Mutating a nanobody against a Radical SAM protein

The target is a Radical SAM protein, possibly just one domain of it: MNAYFIHDQRLGISLPSLDKEWEEYSEKEQHEILLEWEKIRGTIPDRIAELEQIINHKQEQLSDENNFTRSCQLNFEIAELASVINDLWIWYRMNQTVSKQVHQ

The starting nanobody, numbered sequentially like the target, is: QVQLVESGGALVQPGGSLRLSCAASGFTLKNGLMSWYRQAPGKEREWVAAILLAMSMISYEDSVKGRFTISRDDARNTVYLQMNSLKPEDTAVYYCARGPRTSVGSADYWGQGTQVTVSS

In silico complex, binder last:
């Protein structure tokens, strides 16, 4: 059981869910959390590629769609998927090499 | 009640510096993700920087990396954005955001924004 992470259905990955200050975790716990986060972070590019394929399919459907209401729904769905991809890139960039600036 | 109040926006010359502040009330800056976004006239709001408070992890959009620095002051319950080497393309309203602990870009709370104008 991984008490430090929780699955986010919108993004389709697990994200850190910590309830203490970082310094309150033991070195072993910190190592475990960072290792798991690097594993999860490493899956983000594949998740984005998966979402990009869904967007491409919806764009093809949109180009053939004659119904205005359905076209609006497809546009909304594409915009939501694009938002998810943008958020995934933000999370992908969350790594330890930048954190030294914050702690100083 | 959760509130975020941005301040520090101003008119500056290219190459200048500004520090934006985001004062939080209704919650303590200990956990979750805090972000800065910006919106230029006629454009969509775009992400600039984020800090994952509990793990002290930080991320920047590529165009601001090396020029902007996000930080926090837990005693003042405030997040900062130090902006150096400002360019005309940095002109925008800057927003501070707090999202659900597990989501970036799905912020539940937004500030009112502070105007930054970079012009010679």
């Amino acid at each position: 059981m991984n008490a430090y992470f929780i699955h986010d259905q919108r993004l389709g990955i697990s994200l850190p869910s910590l309830d203490k200050e970082w310094e309150e975790y033991s070195e072993k716990e910190q190592h475990e959390i960072l290792l798991e986060w690097e594993k999860i972070r490493g899956t983000i590019p594949d998740r984005i590629a998966e979402l990009e394929q869904i967007i491409n399919h919806k764009q093809e459907q949109l180009s053939d769609e004659n119904n205005f209401t359905r076209s609006c729904q497809l546009n909304f769905e594409i915009a939501e998927l694009a938002s998810v991809i943008n958020d995934l890139w933000i999370w992908y960039r969350m790594n330890q090499t930048v954190s030294k600036q914050v702690h100083q | 009640q959760v509130q975020l109040v941005e301040s520090g926006g101003a008119l500056v010359q290219p190459g200048g510096s500004l520090r934006l502040s985001c004062a939080a009330s209704g919650f303590t800056l200990k956990n979750g993700l805090m972000s800065w976004y910006r919106q230029a006239p006629g454009k969509e709001r775009e992400w600039v920087a984020a800090i994952l408070l509990a793990m002290s992890m930080i991320s920047y959009e590529d165009s601001v990396k090396g020029r902007f620095t996000i930080s926090r002051d837990d005693a003042r319950n405030t997040v900062y954005l130090q902006m150096n080497s400002l360019k005309p393309e940095d002109t925008a309203v800057y927003y501070c955001a707090r999202g659900p602990r597990t989501s970036v870009g799905s912020a539940d709370y937004w500030g009112q924004g502070t105007q930054v104008t970079v012009s010679s």

All structures here are generated by a model, and the effects on binding are predicted from them, not measured.

The first design carries S106G in the binder's CDR3, where the serine only grazes target R10 and D87. The mutation is predicted to be advantageous, and this design becomes the reference. Glycine makes no lasting contact, while binder M57 picks up target Q96. Losing the side chain may let the loop settle more comfortably.

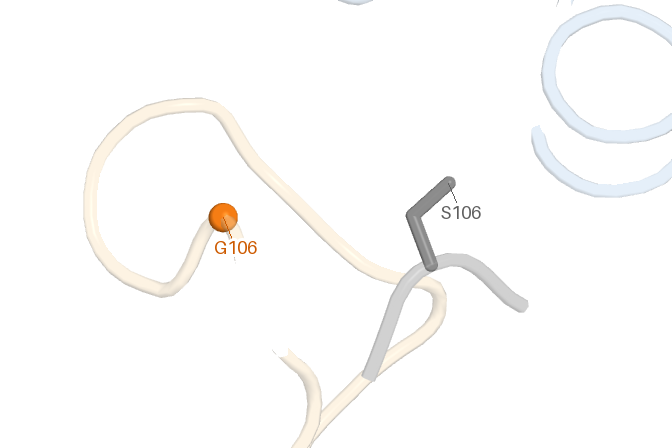
S106G with the old binder laid onto the new pose, old side chains being gray, new ones orange and target residues blue, though none is near enough to draw here. Only one of the repeated predictions is pictured each time, with dashes for its possible hydrogen bonds; some don't hold up in repeat predictions, and the text doesn't count them.

A107Y changes the neighboring CDR3 alanine, which has no regular partner on the target. Computed binding goes up, so the reference now carries S106G/A107Y. The tyrosine has no regular partner either, but the pose shifts: binder K30 meets target K20, binder L52 rests on target M94, and binder M55 trades target I33 for W37. The benefit looks indirect, perhaps arising from how the nanobody sits.

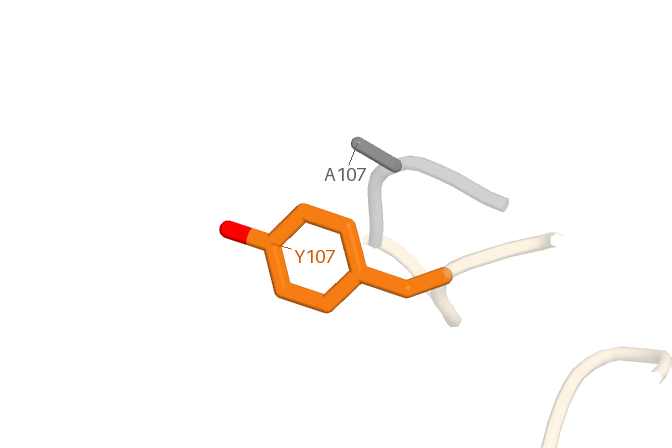
A107Y, with no target residue close enough to show.

G106K puts a long, charged side chain in place of a glycine that brushes target R10. The result is a large predicted loss. Lysine finds nothing to hold, and CDR1 loses contacts with target S17, D19 and K20, although CDR2 gains some packing. Since glycine outperforms both serine and lysine, position 106 probably favors minimal bulk or backbone freedom.

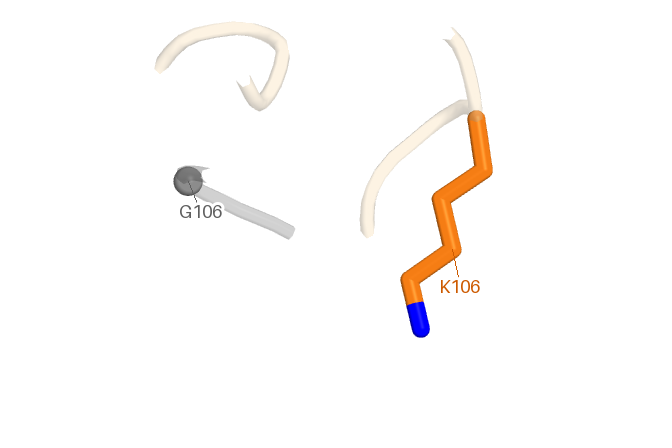
G106K with the old binder laid onto the new pose and no target residue in range.

K30V/S59F/S103A alters all three binder loops. K30 lies against target D19 and K20 and hydrogen bonds to the D19 backbone, S59 rests on target R93, and S103 skims target D8 and R10. The combination is predicted to be severely damaging. No reliable pose emerges, so there are no new contacts to interpret and no single mutation can be blamed.

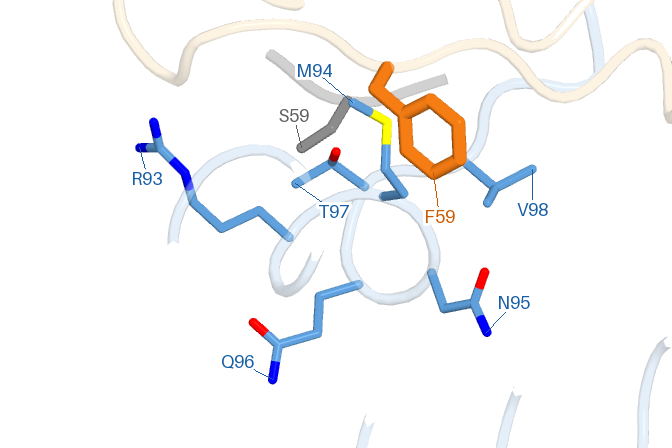
S59F with target R93 through V98.

S56G trims a CDR2 serine that is in marginal contact with target V98. It is predicted to be tolerated, with about the same computed binding, and the reference stays as it is. Glycine has no persistent contact, which suggests that the serine contributes little.

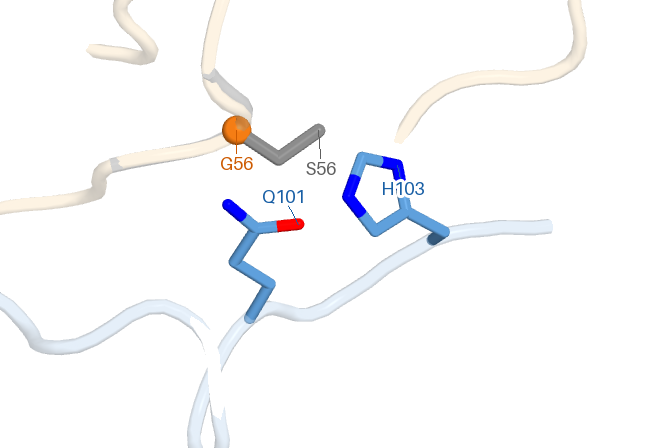
S56G with target Q101 and H103.

In L33I/I58T/T102L, the outgoing CDR1 leucine sits on target W91 and M94, the CDR2 isoleucine sits on target V98, and the CDR3 threonine just reaches target D8. Computed binding goes down. Binder I33 keeps both partners, T58 forms a backbone hydrogen bond with target N95, and L102 contacts target D87 and I90 while its backbone bonds to target W91. However, binder K30 lets go of target K20, and binder M55 of target W37. Those losses may outweigh the additions, though the mutations cannot be judged separately.

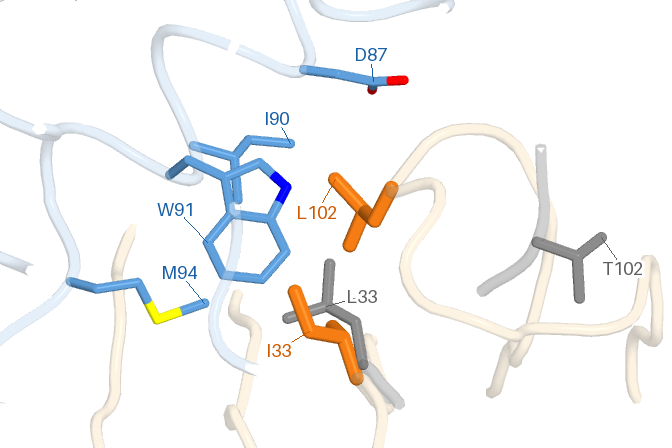
T102L and L33I with target D87, I90, W91 and M94, the old binder laid onto the new pose.

L33F/S56R/P100Y enlarges three binder residues: the leucine on target W91 and M94, the serine near target V98, and the CDR3 proline on target D87. A large predicted loss follows. Binder F33 keeps only W91 and Y100 has no stable contact, although R56 gains a salt bridge to target E23 and backbone hydrogen bonds to target T97. The pose moves, and CDR1 loses contacts with target S17, D19 and K20. The combined bulk may force a poorer fit than the new bonds can make up for.

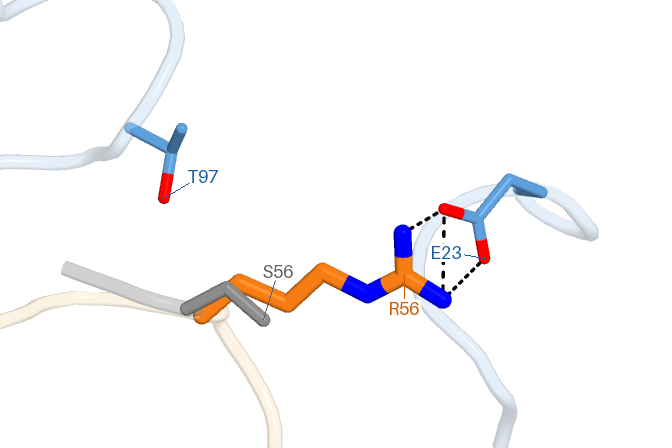
S56R with target E23 and T97.

N31W replaces a CDR1 asparagine that lies against target S17 and hydrogen bonds to the backbone of target L18. Computed binding drops sharply. Tryptophan touches target L18 and D19 without that bond, the pose shifts, and binder K30 loses its own bond to the D19 backbone. This target loop seems to suit a compact polar partner that can pair with its main chain.

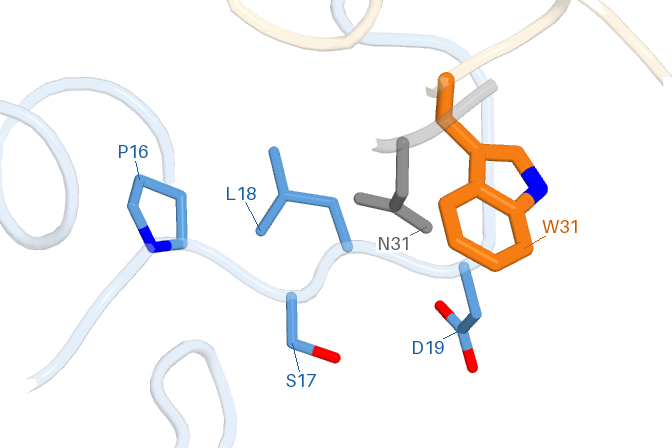
N31W with target P16, S17, L18 and D19.

The next design is M55L/S56G/V104T. Binder M55 nestles against target P16, W22 and W37, while S56 and V104 only brush target V98 and Q9, respectively. This is a predicted gain, and all three mutations join the reference. Binder L55 keeps the same hydrophobic partners, G56 has none, and T104 grazes target D8. Elsewhere in CDR3, P100 reaches target I90, and R101 gains a backbone hydrogen bond to target R10 and a salt bridge to target E80. Better CDR3 engagement and the less flexible leucine may both help. S56G was neutral alone, but the credit cannot be divided further.

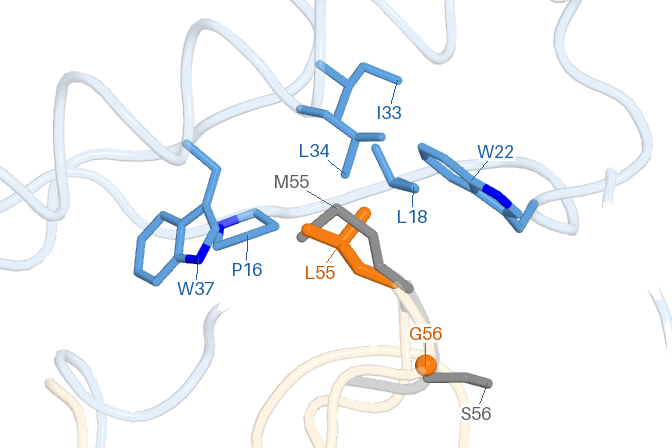
M55L and S56G with target residues including P16, W22 and W37.

K30V now comes on its own, removing a binder lysine that leans on target D19. It is predicted to be strongly damaging. Valine only skims target L18, K20 and E21, and CDR3 loses its contact with target I90 and its salt bridge to target E80. A long, positive side chain probably suits this acidic loop better, and may help orient the whole binder.

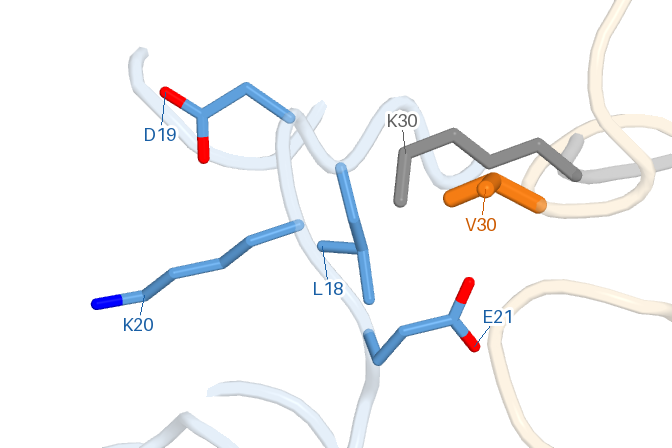
K30V with target L18, D19, K20 and E21.

G32S/L33I/M57L changes a CDR1 glycine that lightly touches target W91, the leucine on target W91 and M94, and a CDR2 methionine spanning target W37, M94, N95 and Q96. Computed binding goes down steeply. Binder S32 has no consistent contact, I33 adds target I90, and L57 touches only target L34 and M94. In the shifted pose, binder W47 leaves target I90 and binder S59 leaves target R93. A weaker hold on that helix is a plausible cause, whichever mutation is responsible.

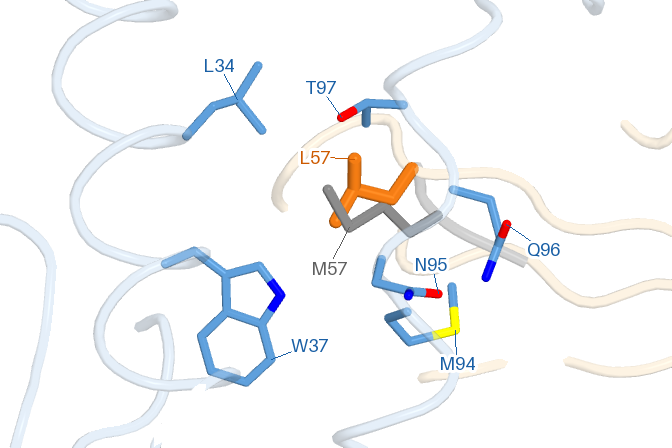
M57L with target L34, W37 and M94 through T97.

G32L changes only the binder glycine at the edge of target W91. The predicted loss is large. Leucine gains no lasting contact, CDR1 slips from target S17 and D19 toward K20 and E21, and binder L52 comes off target M94. A side chain here may distort CDR1.

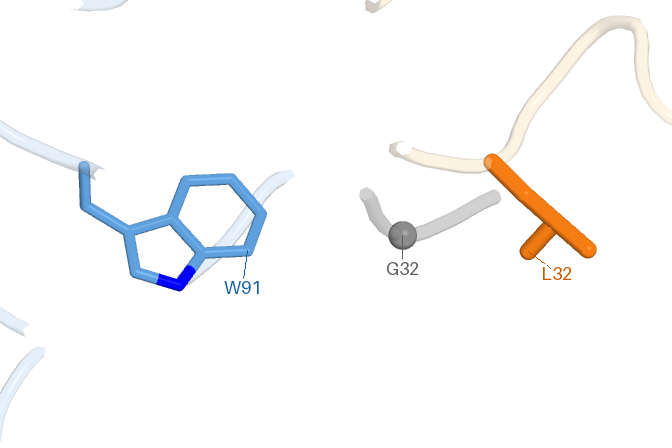
G32L with target W91.

G32W places an aromatic ring at that same glycine beside target W91. This is predicted to be very damaging too. The ring finds no stable partner, and despite some new contacts elsewhere, CDR2 loses interactions with target R93, M94 and Q96. Every design that replaces G32 fares badly, suggesting that the loop needs glycine's small size or its unusual backbone angles.

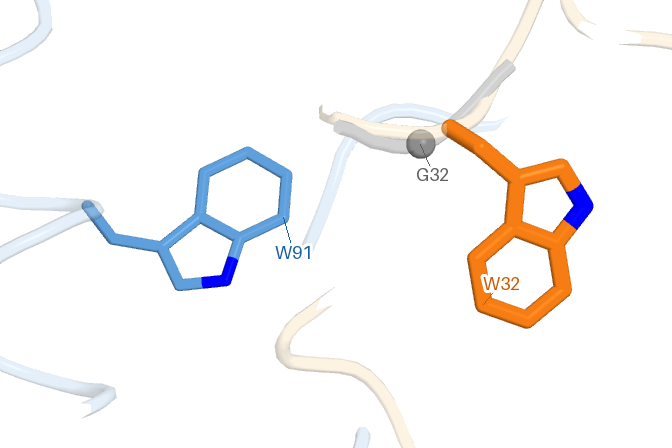
G32W with target W91.

K30F/N31Y/L52Y makes three binder residues aromatic: the lysine on target D19, the asparagine on target S17 and L18, and the CDR2 leucine on target W91 and M94. Computed binding falls far below the reference. The pose is too uncertain to explain why, though the result agrees with the earlier losses at binder positions 30 and 31.

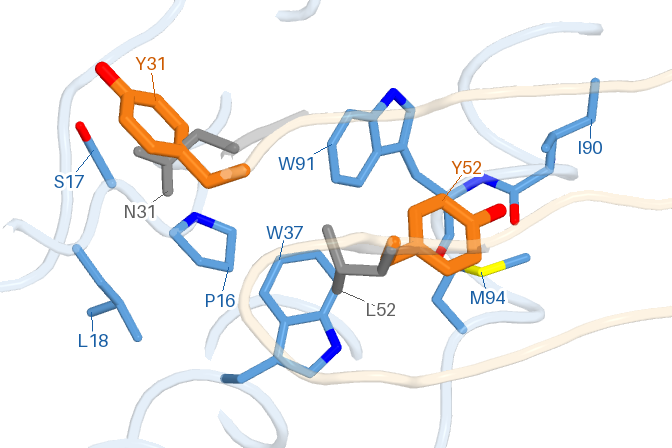
L52Y and N31Y laid onto the earlier design's pose, with target residues including S17, L18, W91 and M94.

L52Y alone replaces that leucine on target W91 and M94. It brings a heavy predicted loss. Tyrosine keeps W91 and reaches target P16, hydrogen bonding to its backbone, but gives up M94. Binder L55 also loses target W37, and CDR1 loses packing with target S17 and D19. The longer ring likely unsettles its neighbors at a site that leucine already fits.

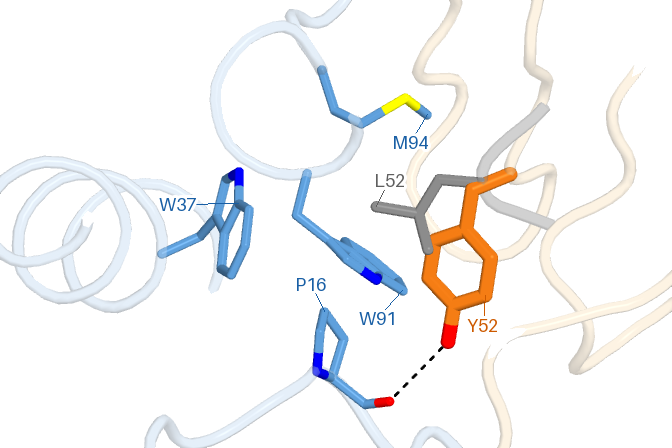
L52Y with target P16, W37, W91 and M94.

A54V enlarges a CDR2 alanine resting on target L18. The mutation is predicted to be damaging. Valine still touches L18, and binder P100 gains target W91, so the contacts do not explain the loss.

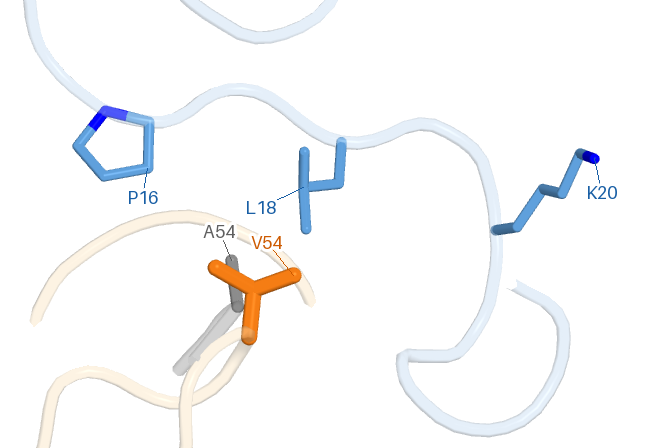
A54V with target P16, L18 and K20.

The best design overall is M55L/S56G/V104T/S106G/A107Y, a large predicted gain over the start, with an interface modelled at moderate confidence. Its sequence is: QVQLVESGGALVQPGGSLRLSCAASGFTLKNGLMSWYRQAPGKEREWVAAILLALGMISYEDSVKGRFTISRDDARNTVYLQMNSLKPEDTAVYYCARGPRTSTGGYDYWGQGTQVTVSS

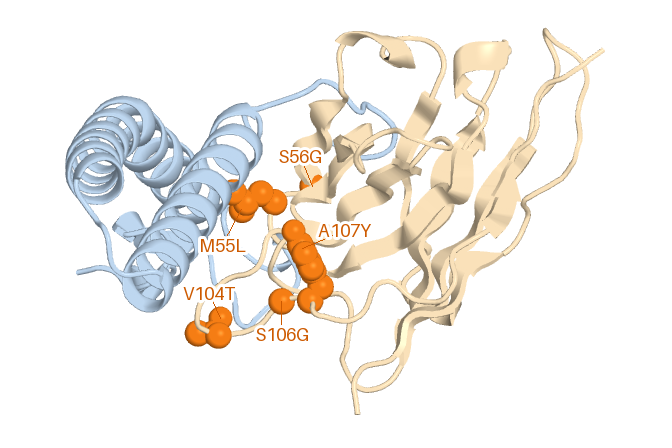
The final complex, with the target pale blue, the binder pale orange and side chains that differ from the start as orange spheres.

Against this target, the predictions favor a hydrophobic core of moderately sized side chains: binder L33 and L52 on target W91 and M94, L55 on target P16, W22 and W37, and M57 between target W37 and M94 through Q96. Framework W47 adds packing on target I90 and R93.

Around that core they favor polar anchors. In CDR1, a long, positive K30 and a compact, hydrogen-bonding N31 hold the target's S17 to D19 loop. Binder S59, the Y60 backbone and acidic D62 engage target R93. In CDR3, P100 rests on target D87 and I90, positive R101 pairs with target E80, and S103 hydrogen bonds to target D8 through R10.

They also favor glycine at binder positions 32 and 106, alanine at 54 and, apparently indirectly, tyrosine at 107, while 56 accepts serine or glycine. They disfavor valine at 30, the large aromatics tried at 31, 32 and 52, and new contacts that come at the expense of the CDR1 anchors or the hydrophobic core.